Q: The target is a dinitrogenase iron-molybdenum cofactor biosynthesis protein, and the binder is a nanobody, each numbered sequentially along its chain.

Target: MKIGISSTGKDLTATVDQRFGRCPYFLMVDTDTMHTTAVANRQAQAGGGAGIQAAQELANAGVHAVISGNVGPNAFRTLQAAGIEIITGVSGTAAEAVEQYQKGRLSSSQKPSVDSHHGARTEER

Starting nanobody: QVQLQESGGGLVQAGGSLRLSCAASGSIYRVFLMGWYRQAPGKQRELVAHSTSVGITNYADSVKGRFTISRDNAKNTVYLQMNSLKPEDTAVYYCNAIALLSRSRAGQYWGQGTQVTVSS

How does the starting design sit?

A: All structures and outcomes here are computed, with no experimental check. In the nanobody's CDR1, Phe32 rests against target Leu12, Met34, Ala95, Val98 and Glu99, while Arg30 forms a salt bridge with Glu99. In CDR2, Thr52, Ile56 and Asn58 cover target Thr33 and Met34, His50 hydrogen-bonds to the Thr33 backbone, and Ser53 to Glu99. In CDR3, Arg103 makes a backbone-to-backbone hydrogen bond with target Thr93, and Ala106 touches Thr13 and Thr93.

Q: Taking that as the incumbent, what does Leu100→Pro do in CDR3?

A: The mutant is a far poorer predicted binder. Leu100 only grazes target Thr93, Ala95 and Glu96, yet with proline the nanobody cannot be placed reliably. Proline's rigid backbone may distort the loop.

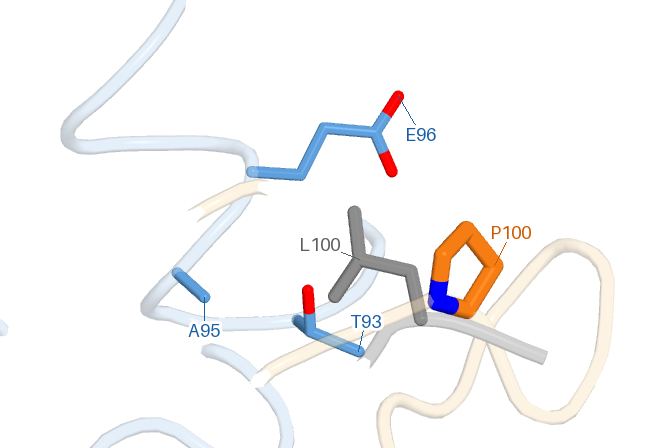
Leu100→Pro near target Thr93, Ala95 and Glu96, with the old side chain gray, the new one orange and target residues blue. In every panel, a dashed line is a polar contact in that particular model; a bond that most other predictions lack is treated as absent in the text.

Q: What about Thr52→Gly/Ser104→Asn/Gly107→Glu?

A: The predicted effect is negative. Glycine gives up Thr52's contact with target Met34, while positions 104 and 107 in CDR3 stay peripheral. New contacts, from binder Leu33 to Met34 and Val54 to target Gln102, apparently do not compensate. Losing the threonine is a plausible cause, but it is not isolated.

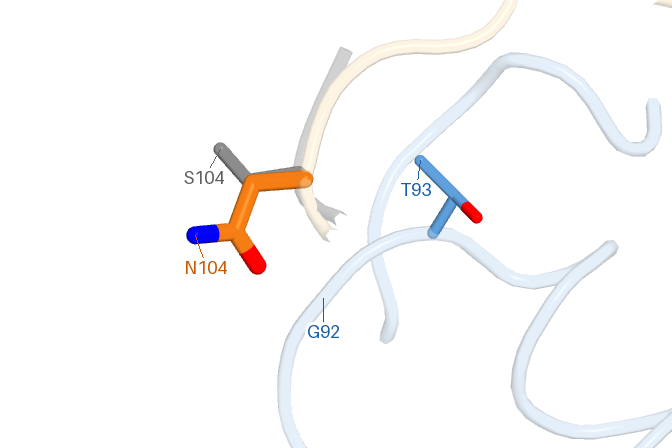
Ser104→Asn beside target Gly92 and Thr93.

Q: And Phe32→Leu in CDR1?

A: It is predicted to impair binding severely, leaving no dependable docking arrangement. The phenylalanine ring spans a largely hydrophobic patch formed by the target's Leu12, Met34 and helix. Leucine is also hydrophobic, but probably too small to fill that space.

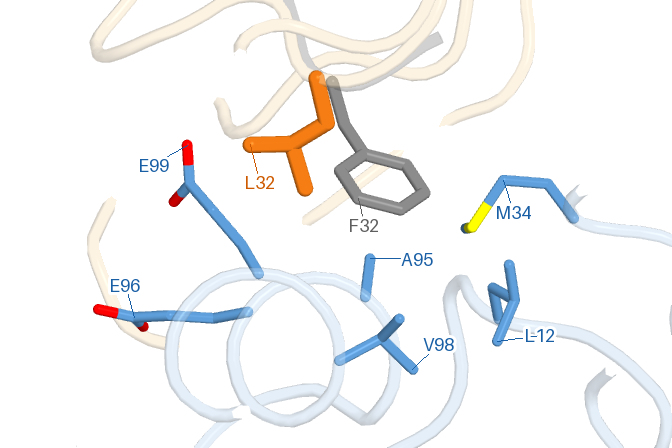
Phe32→Leu among target Leu12, Met34, Ala95, Glu96, Val98 and Glu99.

Q: How does Thr52→Pro fare in CDR2?

A: The calculation disfavors it. Proline still touches target Met34, and binder Val54 gains contact with Glu99, but Ile56 leaves target Thr33. This suggests that position 52 helps arrange its neighbors in the loop.

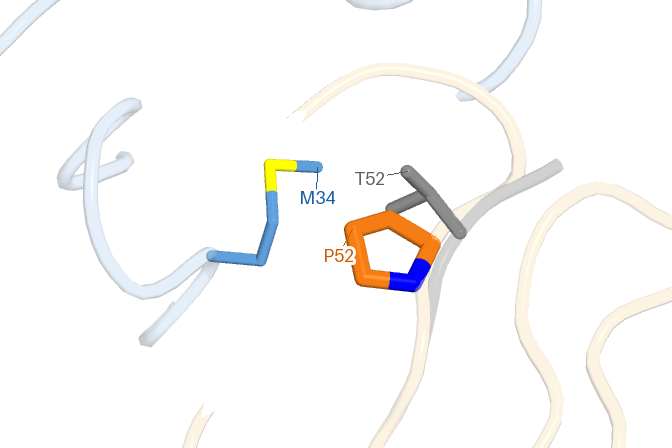
Thr52→Pro next to target Met34.

Q: What happens with Arg103→Lys in CDR3?

A: Predicted binding is essentially unchanged. Both residues hydrogen-bond to target Thr93 through the backbone, which swapping one long, positive side chain for another need not disturb.

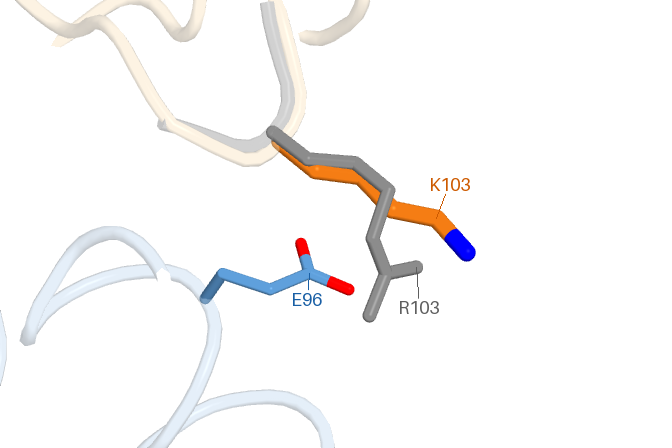
Arg103→Lys near target Glu96.

Q: And Arg103→His?

A: This mutant is a better predicted binder and becomes the incumbent. Histidine keeps the backbone bond to target Thr93, lies against Gly92 and adds a hydrogen bond to Glu96. A compact polar ring seems to suit this spot better than flexible arginine or lysine.

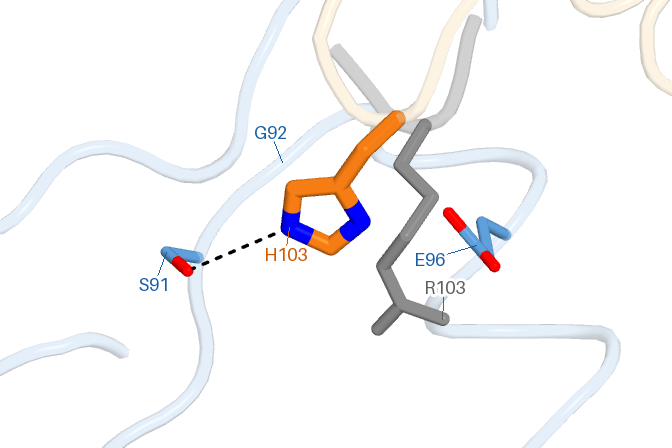
Arg103→His with target Ser91, Gly92 and Glu96.

Q: What does Val54→Phe do in CDR2?

A: It is predicted to improve binding, and joins His103 in the incumbent. Valine touches only target Lys103, whereas phenylalanine reaches Met34, Glu99 and Gln102, probably bridging strand and helix with its broad ring. Binder Ile56 trades Gln102 for Met34. Binder Arg30 loses some contact with Glu99, but also its proximity to the like-charged Lys103.

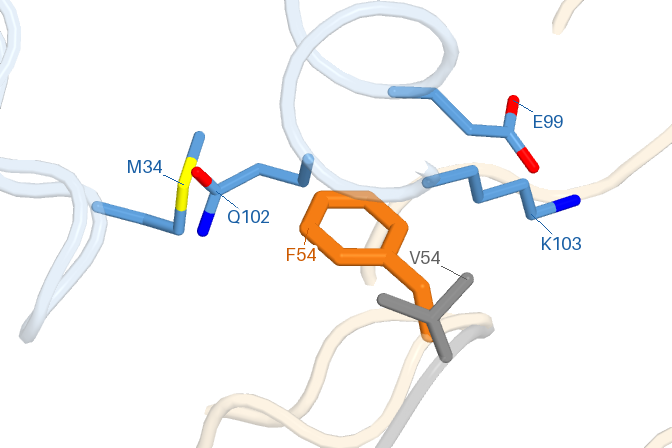
Val54→Phe with target Met34, Glu99, Gln102 and Lys103.

Q: What about Asn58→Leu, further along CDR2?

A: The predicted effect is neutral, so the incumbent stands. Either side chain rests against target Thr33, which seems to accept a polar or a nonpolar neighbor.

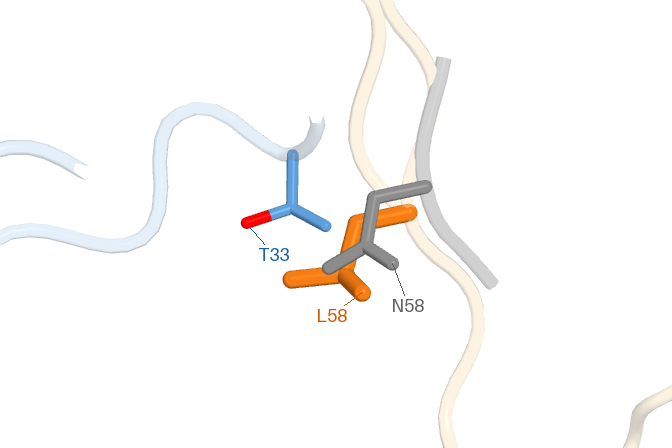
Asn58→Leu beside target Thr33.

Q: And Arg105→Asp in CDR3?

A: The calculation shows no real preference. Both residues merely brush target Thr93, which may be why reversing the charge matters so little.

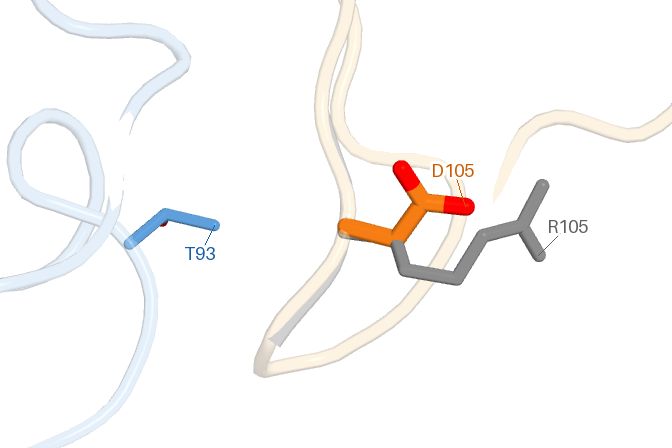
Arg105→Asp near target Thr93.

Q: How does Asn58→Leu/Leu100→Met/Ser104→Trp fare?

A: It is favored by the calculation, and all three mutations enter the incumbent. Leu58 keeps the contact with target Thr33. Two glancing contacts become firm: Met100 settles against target Ala95 and Glu96, and Trp104 against Ser91 and Gly92, where small residues plausibly leave room for a flat ring.

Elsewhere, binder Tyr29 gains a hydrogen bond to Glu96, Arg30 lies against Glu99 again, and Phe54 reaches target Lys103. Since Asn58→Leu alone is neutral, the CDR3 pair is the likelier source of the gain, though neither is tested separately.

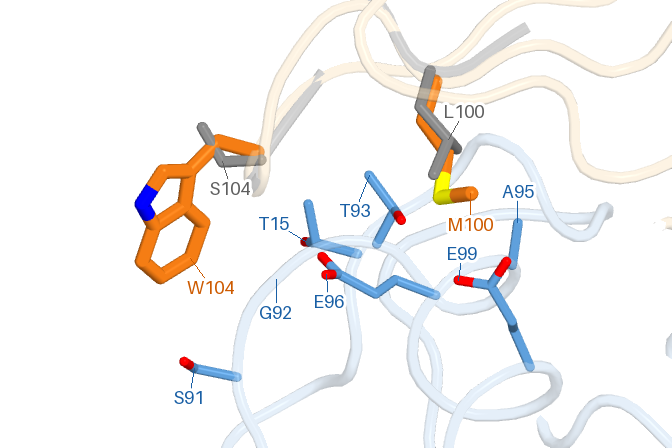
Leu100→Met and Ser104→Trp with target Ser91, Gly92, Thr93, Ala95 and Glu96.

Q: What does Leu58→Asp do?

A: The predicted effect is strongly negative. Leucine sits against target Thr33, but aspartate leaves the whole placement uncertain. Because similarly sized asparagine is tolerated, charge is the likely problem, perhaps through the cost of burying it or repulsion from nearby target Asp32.

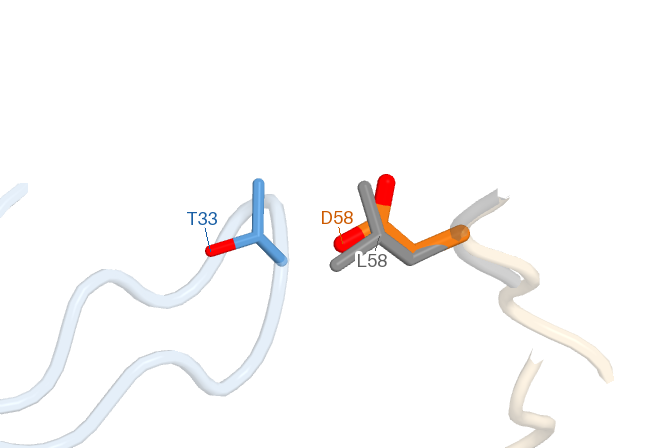
Leu58→Asp beside target Thr33, with the mutant laid onto the earlier design's pose.

Q: And Arg30→Lys in CDR1?

A: This is about an equal predicted binder, and the incumbent keeps arginine. Both form salt bridges with target Glu96 and Glu99. Lysine loses some contact with Glu99 while binder Tyr29 gains some with Glu96, so the positive charge seems to matter more than the shape.

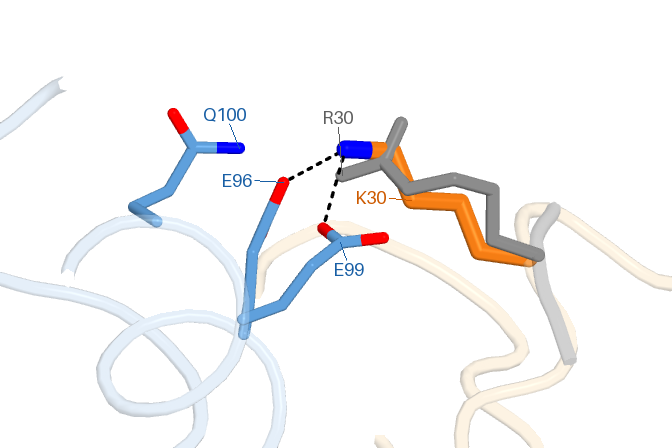
Arg30→Lys facing target Glu96, Glu99 and Gln100.

Q: What about Thr52→Leu?

A: It is predicted to impair binding. Leucine keeps the contact with target Met34, but binder His50 loses its hydrogen bond to the Thr33 backbone, and Ile56 loses Thr33 too. As with proline, replacing threonine appears to unsettle the surrounding loop.

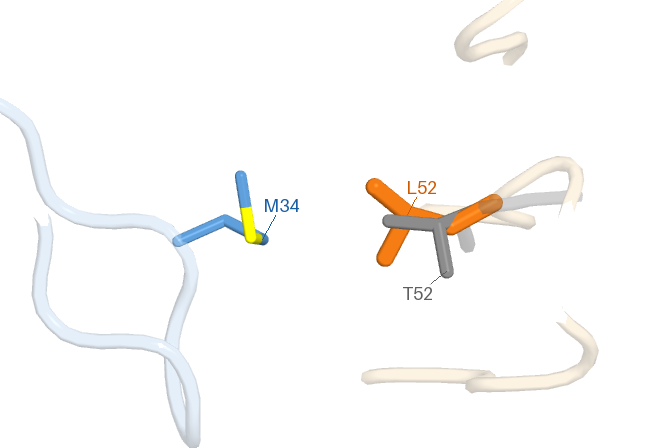
Thr52→Leu next to target Met34.

Q: How does Ser53→Tyr/Phe54→Tyr/Ala106→Leu fare?

A: The calculation strongly disfavors it and finds no trustworthy bound arrangement. In the incumbent, Ser53 hydrogen-bonds to target Glu99, Phe54 spans Met34 and the helix, and Ala106 fits against Thr13 and Thr93. Each mutation enlarges a residue already in contact, so crowding is plausible, but no single one can be blamed.

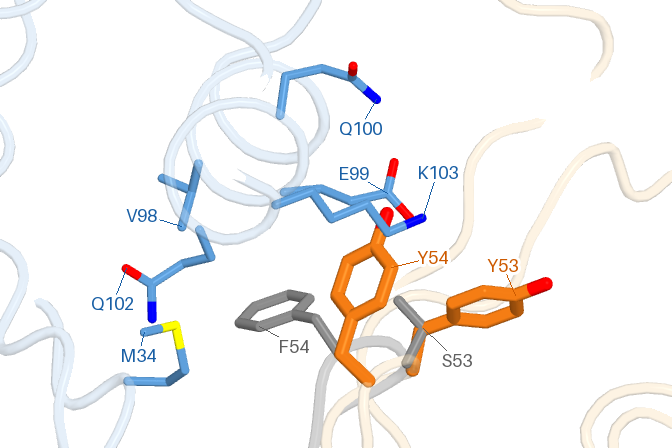
Ser53→Tyr and Phe54→Tyr near target Met34, Glu99, Gln102 and Lys103, with the mutant laid onto the earlier design's pose.

Q: And Arg105→Tyr?

A: Predicted binding hardly moves, and the incumbent stays. Tyrosine only skims target Thr93, as arginine and aspartate do, so this side chain seems to lie outside the working interface.

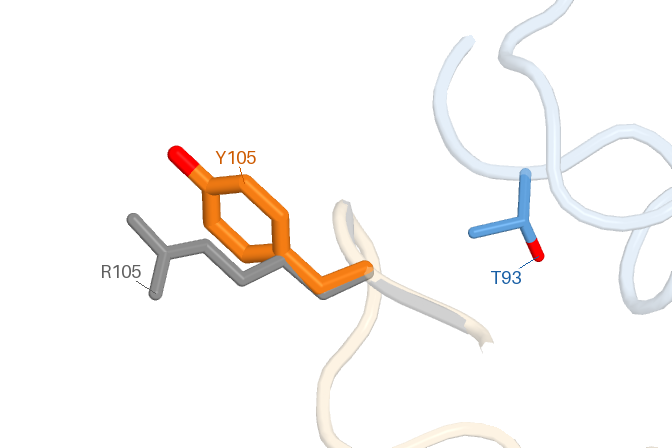
Arg105→Tyr near target Thr93.

Q: What does Tyr29→Phe/Thr52→Val/Arg105→Gly do?

A: The mutant is a much poorer predicted binder. Without its hydroxyl, position 29 loses the hydrogen bond to target Glu96 and has no lasting contact. Val52 still touches Met34, and Gly105 remains marginal. Binder Phe32 also loses Val98 and Glu99, and Ser53 its bond to Glu99. The hold on the helix seems to loosen, though the three mutations cannot be separated.

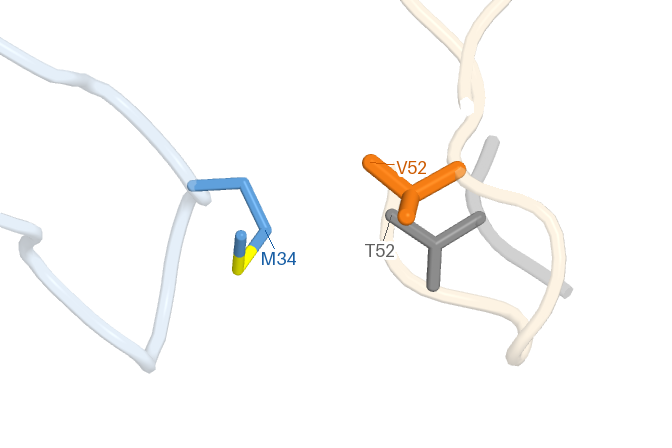
Thr52→Val next to target Met34.

Q: Which design is best overall?

A: The one carrying Val54→Phe/Asn58→Leu/Leu100→Met/Arg103→His/Ser104→Trp. It is a far better predicted binder than the start, with a confidently modelled interface.

Final nanobody: QVQLQESGGGLVQAGGSLRLSCAASGSIYRVFLMGWYRQAPGKQRELVAHSTSFGITLYADSVKGRFTISRDNAKNTVYLQMNSLKPEDTAVYYCNAIAMLSHWRAGQYWGQGTQVTVSS

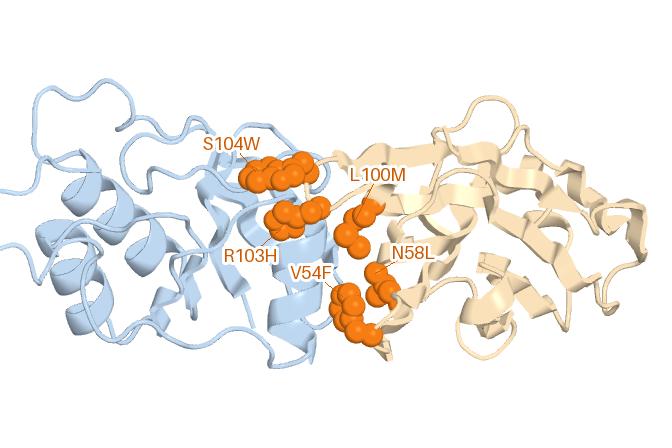
The whole final complex, with the target pale blue, the binder pale orange and side chains that differ from the start as orange spheres.

Q: So what does this target want from a binder?

A: The predictions favor aromatic rings at binder positions 32 and 54, covering the target's Met34 region and adjoining helix. The helix's Glu96 and Glu99 suit a positive charge at 30 and hydrogen-bonding partners such as Tyr29, Ser53 and His103. Along the target stretch from Ser91 to Glu96, His103 is favored in its own right, and Met100 and Trp104 as part of a combination. Near target Thr33 and Met34, the predictions favor keeping Thr52, with His50 and Ile56 in place and an uncharged residue at 58. Position 105 accepts varied side chains.

They argue against shrinking Phe32 to leucine, proline at 52 or 100, leucine at 52, aspartate at 58, and enlarging 53, 54 and 106 together.